# A nanobody against the acidic helix and neighbouring surface of UreG

The nanobody covered a surface of the urease accessory protein UreG from Ligilactobacillus that comprised a helix bearing acidic residues and leucines, the loop leading into it, and adjacent strand residues. All structures described here were predictions, and every change in binding was estimated by computer from those structures rather than measured.

Target sequence: MTKTKTLTLGICGPKDVGKTLLIKRVTEILAHRYTIATLTNGVFTVEKINYVPPTTLEDMDLVDELNLLHLSGKIDLILVERPELQPAKIKTDAVIYLLDASTKSPRLPNLRGLILLNKIDLATYHRIDLATLQAQVAADQDQAEVLLTDLKDNQGLQNIVCWIEKNLENL

Starting nanobody: QVQLVESGGGLVQAEGSLRLSCLVSGDGLFNVLLGWYRQAPGKQREFVARINSGGKAGYADSVRGRFTISKDNSKKTLYLQMGSLQPEDTAVYYCRLGVLGLYWGQGTQVTVSS

Co-folded model of the target and the binder:
Amino acid sequence: MTKTKTLTLGICGPKDVGKTLLIKRVTEILAHRYTIATLTNGVFTVEKINYVPPTTLEDMDLVDELNLLHLSGKIDLILVERPELQPAKIKTDAVIYLLDASTKSPRLPNLRGLILLNKIDLATYHRIDLATLQAQVAADQDQAEVLLTDLKDNQGLQNIVCWIEKNLENL
Amino acid sequence: QVQLVESGGGLVQAEGSLRLSCLVSGDGLFNVLLGWYRQAPGKQREFVARINSGGKAGYADSVRGRFTISKDNSKKTLYLQMGSLQPEDTAVYYCRLGVLGLYWGQGTQVTVSS
């Protein structure tokens, strides 16, 4: 079996912060160039491949499926929606962590990946100093980039896509 | 190259039993989620059973209690033991790696007569 490099990204953050919307937007943009698999709520979806829906998958089933996707050499990008950063049976190469810029969030550990301060429209409405918040979040990070976004209105989306593409090229 | 070769299909009377086999060829491809699917004439292909690398099995409601999925790691062979067969079980049965449509076998016909 010929192996090709596959980038696996965890899409993490609190409930209702925009994880599923991000996955939808990224897939809409990148699927014409890349074969993308997504895992949301225990359900895999793959663009351009016939999909036969399974019953609900358990954790080991998900690990096995991810191993198969990596071994197949047919998938460029895997997006895994997760509610938290906890070490899990599912390995990722990097994380995109979403926060709600309009509410107070806990401090994040040092991440390898991207941090999105989302819902900047609501944060602006509440008079939150976005530049100061961005700087405070970035101060805790050695490597992770911090972006201001409003995914509902596609603000900041191109920067996310560029970051993903850079990571695809660095495989 | 990945190869999935099903065997063991045939004609059987209602309430009978049949055992399907699937030989999986390919480096590391047996230690993934393995499954059986089926397709009756004029219908969509449907899930039957799966078994993960840890040996835990899952079944469609329509076959639970009647079918048993298993595997032999040394022979790289996946099995489906089918009992209490009914005419509604008539279909082409497919061995598959994973839940996505990446790798399928050629299928083996199972026909259950009343």

Residues were numbered sequentially along each chain, not by an antibody convention. Substitutions always refer to the binder, and each design was built on, and compared with, the best design so far.

## The binding loops along the helix

Leu33Asn + Tyr103Thr greatly reduced predicted binding. Binder Leu33, in CDR1, had rested on target Asp61, while Tyr103, in CDR3, had lain against target Met1, Leu68 and Ser72. The variant could not be placed reliably on the target, so its contacts were unknown. Both replacements offered less nonpolar surface, a plausible cause of the loss.

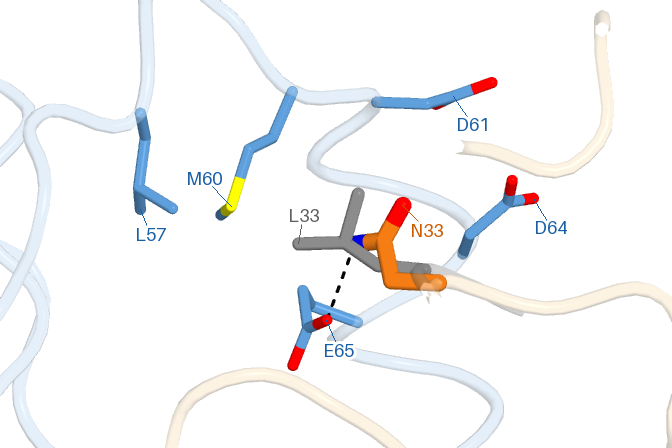
Leu33Asn is shown near target Asp61, Asp64 and Glu65, with the old side chain gray, the new one orange and target residues blue, as in the other close-ups. The close-ups each come from a single predicted structure, whose polar contacts are dashed; the discussion ignores those that don't recur across predictions.

Asn52Leu + Leu102Ile lowered predicted affinity and also left the binding mode uncertain. In CDR2, Asn52 had packed against target Met60 and Asp61 and hydrogen-bonded to the latter, which a leucine side chain cannot do. Binder Leu102 had only grazed target Ile49, Leu69, Ser72 and Lys74, making the lost amide the likelier explanation.

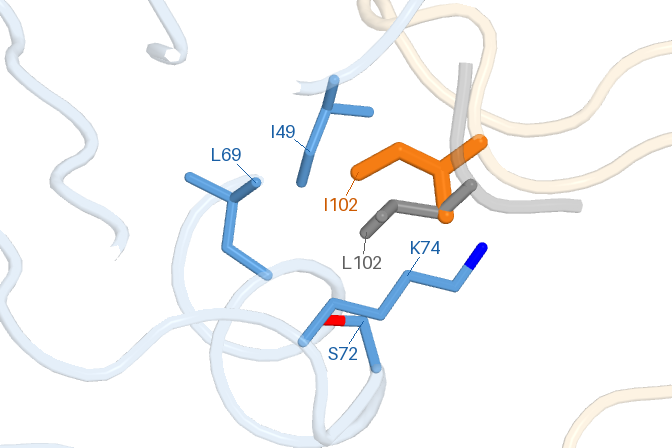
Leu102Ile is shown beside target Ile49, Leu69, Ser72 and Lys74.

Ser53Gly + Gly98Leu was predicted to destabilize the complex severely. Binder Ser53 had hydrogen-bonded to target Asp64 through both backbone and side chain, and Gly98 had lightly brushed target Glu65 and Leu68. No dependable structure emerged, but removing the hydroxyl or crowding the CDR3 loop could each have been costly.

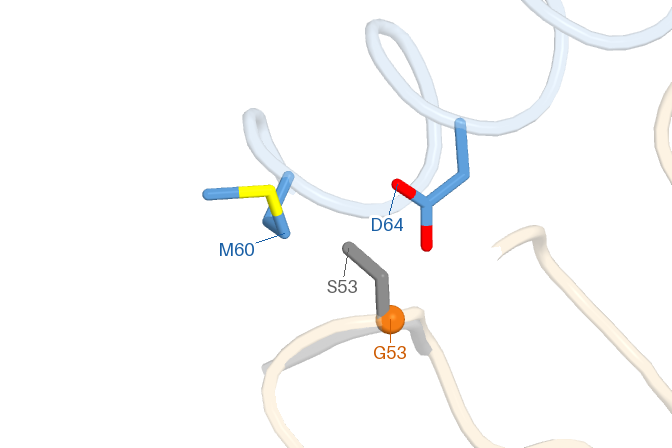
Ser53Gly is shown near target Met60 and Asp64, with the variant superimposed on the earlier design's pose.

With Asn52Arg + Gly98Ser, predicted affinity was far lower, and the placement was again unreliable. Although arginine complements an acidic surface in charge, it may have been too long to reproduce the bond from binder Asn52 to target Asp61. Alternatively, position 98 may have needed the small size or backbone freedom of glycine.

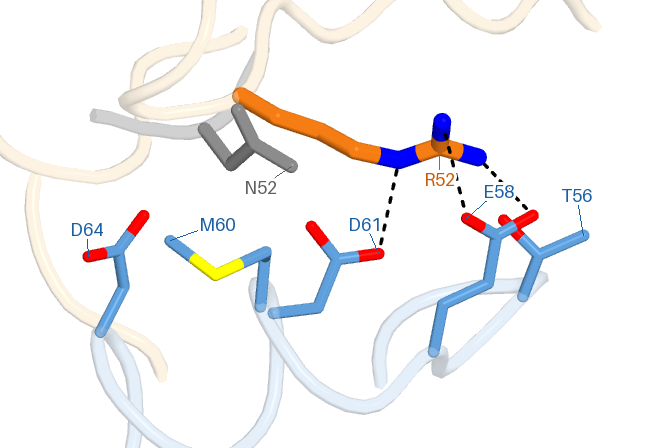
Asn52Arg is shown among target Glu58, Met60, Asp61 and Asp64.

Arg50Leu + Leu97Lys was predicted to weaken binding sharply and yielded no trustworthy complex. Binder Arg50 had formed a salt bridge with target Asp61, hydrogen-bonded to Thr55 and the Thr56 backbone, and packed on Leu57. Leucine could supply none of those polar interactions, while lysine introduced a charge where binder Leu97 had met the nonpolar target Leu68.

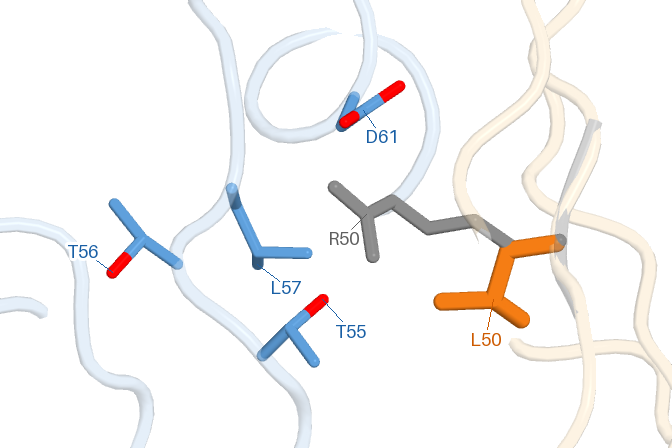
Arg50Leu, overlaid on the earlier design's pose, is shown with target Thr55, Thr56, Leu57 and Asp61.

Ser53Arg + Val99Thr left predicted binding essentially unchanged. Binder Arg53 replaced the serine's hydrogen bonds to target Asp64 with a salt bridge. Thr99 retained the valine's contacts with target Pro54 and Glu65, reached Met60 and added a side-chain hydrogen bond to Glu65. These gains may have been offset by binder Arg50 losing its bonds to target Asp61 and Thr56. The starting nanobody remained the best design so far.

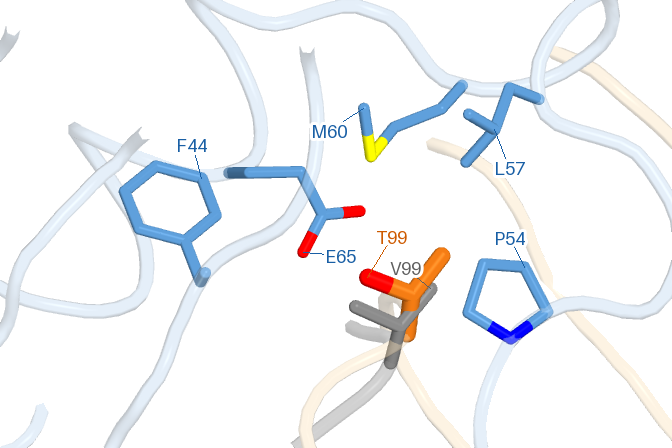
Val99Thr is shown with target Phe44, Pro54, Leu57, Met60 and Glu65.

## CDR3 at the strands and CDR1 on the helix

Leu100Thr + Gly101Val greatly improved predicted binding. Binder Leu100 had packed against target Phe44, Val46, Tyr51, Glu65 and Leu69. Threonine gave up Leu69 but kept the rest, and its hydroxyl supplemented the existing backbone hydrogen bond to Glu65. Its small, partly polar side chain apparently suited a site where an acid adjoined aromatic rings. Binder Val101 packed on target Leu68, whereas the glycine had scarcely reached Ile49 and Asn50. The two contributions could not be separated, and both substitutions were carried forward.

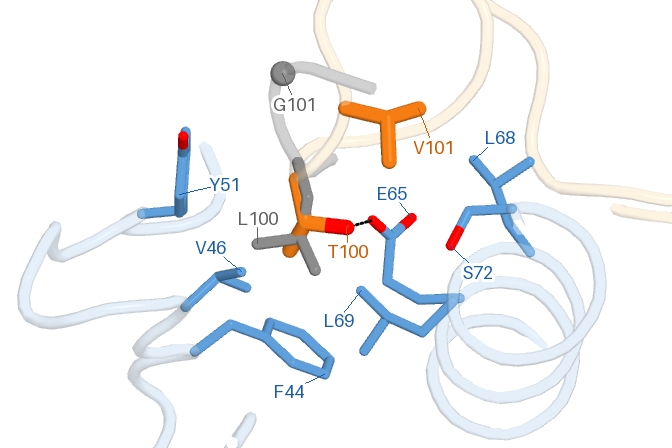
Leu100Thr + Gly101Val is shown against target Phe44, Val46, Tyr51, Glu65, Leu68 and Leu69.

Leu29Met + Val99Ile raised predicted affinity further. Binder Met29 lay on target Leu71, as the leucine had. Ile99 preserved the valine's packing on target Pro53 and Glu65 and its backbone bond to Glu65, while extending to Phe44. The extra carbon may have filled this nonpolar space better, although methionine could also have contributed. This became the best design so far.

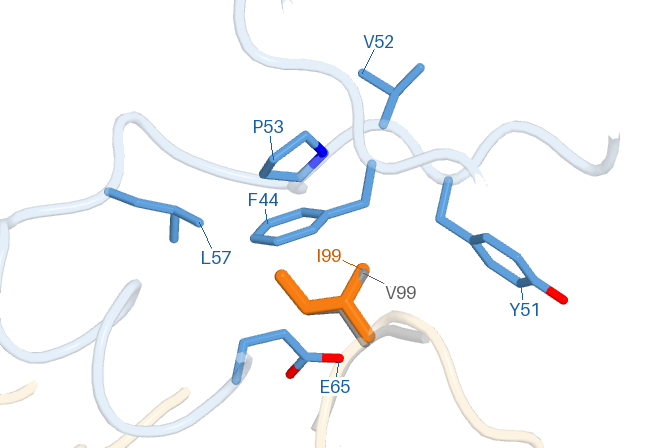
Val99Ile is shown near target Phe44, Tyr51, Pro53 and Glu65.

Gly28Ile + Val32Asp was predicted to destabilize the complex markedly, and no credible binding mode was found. Binder Gly28 had only skimmed target Leu71, while Val32 had packed on Leu68. Aspartate would have put negative charge against that leucine and near target Asp64 and Glu65, though isoleucine might also have distorted CDR1.

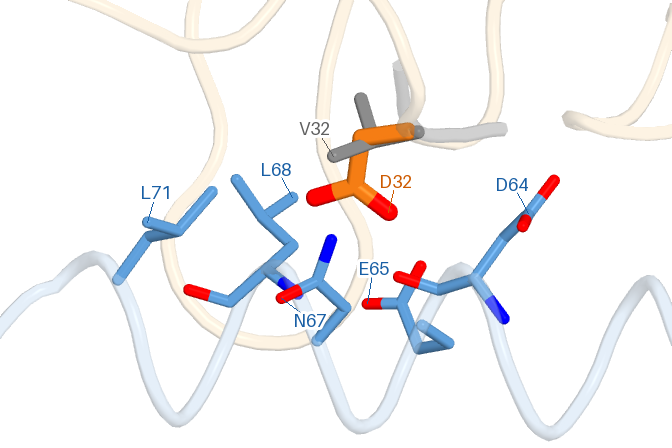
Val32Asp is shown near target Asp64, Glu65 and Leu68, with the variant superimposed on the earlier design's pose.

## The acidic loop and the flanks of CDR3

Gly58Tyr + Val101Leu was predicted to strengthen binding. The CDR2 glycine had made no consistent contact, whereas binder Tyr58 packed against and hydrogen-bonded to target Glu58 and Asp61. Its ring and hydroxyl thus offered both surface and a hydrogen-bond donor to the acids. At binder position 101, leucine shifted the contact from target Leu68 to Leu69, and binder Tyr103 regained a contact with target Ser72. Both substitutions were retained in the best design so far.

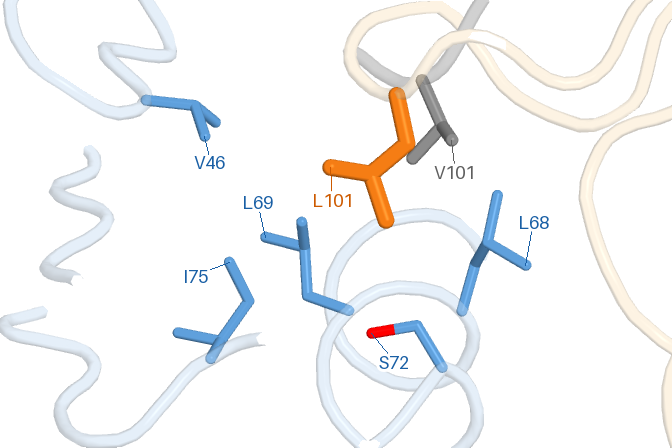
Val101Leu is shown with target Val46, Leu68, Leu69, Ser72 and Ile75.

Predicted affinity was about the same after Lys56Glu + Ile99Phe. The salt bridge from binder Lys56 to target Glu58 gave way to neighbouring negative charges, and binder Tyr58 also lost hold of that glutamate. Phe99 kept the isoleucine's contacts, now with target Leu57 and Glu65, and added Phe44 and Tyr51. Aromatic packing may have compensated for the repulsion, but the pair was not adopted.

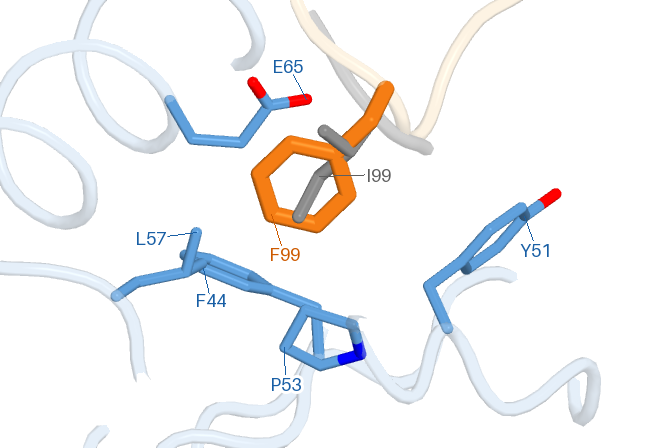
Ile99Phe is shown among target Phe44, Tyr51, Pro53, Leu57 and Glu65.

Leu97Trp + Ile99Tyr reduced predicted binding substantially. Binder Trp97 still met target Leu68. Tyr99 kept Leu57 and the backbone bond to Glu65 and reached Phe44 and Pro54, but no longer packed on Glu65. Binder Tyr58 lost target Asp61, and binder Asn31 lost a backbone hydrogen bond to target Asn67. Since phenylalanine had been accommodated at position 99, the tyrosine hydroxyl or the bulky tryptophan may have shifted the interface.

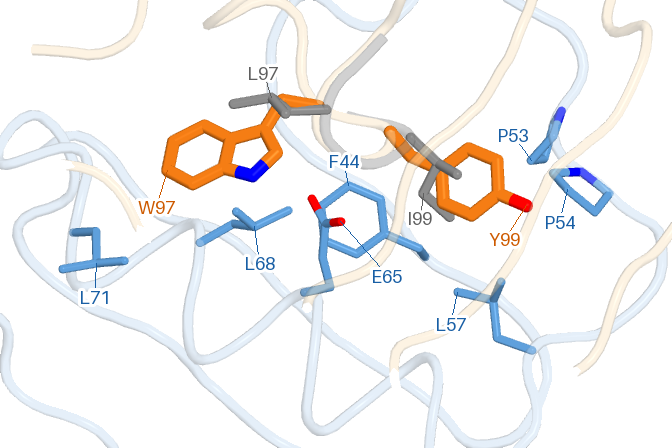
Leu97Trp + Ile99Tyr is shown with target Phe44, Pro54, Leu57, Glu65 and Leu68.

Leu97Lys + Tyr103Val was predicted to weaken binding greatly. Binder Lys97 maintained contact with target Leu68, but Val103 made no lasting contact where tyrosine had covered Leu68 and Ser72. The links from binder Asn31 to target Asn67 and from binder Tyr58 to target Asp61 again disappeared. Lost ring packing and a charge beside leucine were both plausible causes.

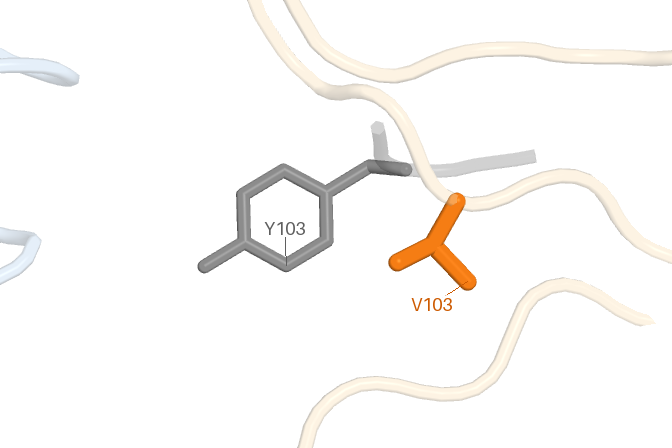
Tyr103Val is shown with the earlier binder superimposed on the new pose and no target residue near enough to be drawn.

Tyr58Lys + Leu101Gly had no clear effect on predicted binding. Binder Lys58 gave up the tyrosine's interactions with target Asp61, but formed a salt bridge with Glu58, packed on Thr55 and hydrogen-bonded to the Thr56 backbone. Binder Gly101 traded packing on target Leu69 for a backbone bond to Tyr51, while binder Thr100 took over the Leu69 contact. The exchanges apparently balanced, and neither was kept.

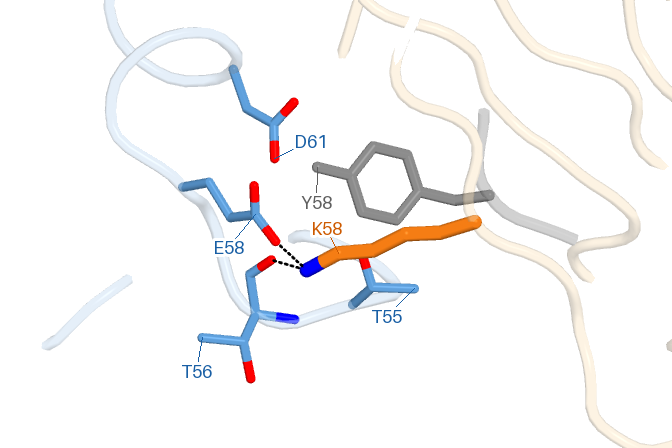
Tyr58Lys is shown beside target Thr55, Thr56, Glu58 and Asp61.

After Ile99His + Tyr103Phe, predicted affinity was much lower. Binder His99 kept target Leu57 and the backbone bond to Glu65 but lost the packing on that glutamate, and the bond from binder Asn31 to target Asn67 vanished. Phe103 still covered target Leu68 and Ser72 and also touched Lys74. Histidine may have fitted poorly, although these contacts did not fully explain so large a loss.

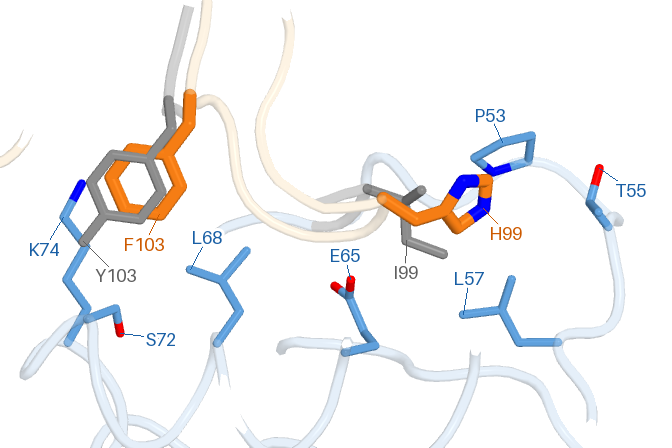
Ile99His + Tyr103Phe is shown with target Leu57, Glu65, Leu68, Ser72 and Lys74.

## The interface as a whole

The best design overall carried Leu29Met + Gly58Tyr + Val99Ile + Leu100Thr + Gly101Leu. Its interface was modelled with confidence, and its predicted affinity was far higher than that of the starting nanobody.

Final nanobody: QVQLVESGGGLVQAEGSLRLSCLVSGDGMFNVLLGWYRQAPGKQREFVARINSGGKAYYADSVRGRFTISKDNSKKTLYLQMGSLQPEDTAVYYCRLGITLLYWGQGTQVTVSS

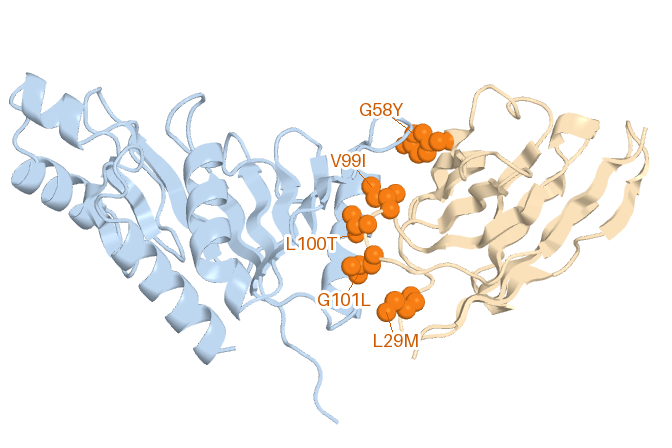
The whole final complex is shown with the target pale blue, the binder pale orange and side chains differing from the start as orange spheres.

Because substitutions came in pairs, preferences at individual positions remained inferences. Against target Glu58, Asp61 and Asp64, the predictions favored hydrogen-bond donors and positive charge: binder Arg50, Asn52, Ser53, Lys56 and Tyr58, with arginine tolerated at 53 and lysine at 58. Around target Glu65 and the strand residues, they favored backbone bonds from binder positions 99 and 100, with isoleucine at 99 and the small hydroxyl-bearing threonine at 100. Target Leu68, Leu69 and Leu71 were best matched by nonpolar packing from binder Met29, Val32, Leu97, Leu101 and Tyr103, although glycine was tolerated at 101.

The predictions disfavored designs that placed charge at binder position 32 or 97, tryptophan at 97, or tyrosine or histidine at 99. They likewise disfavored those that stripped the polar side chains from positions 50, 52 or 53, or replaced Leu33, Gly98 or Tyr103.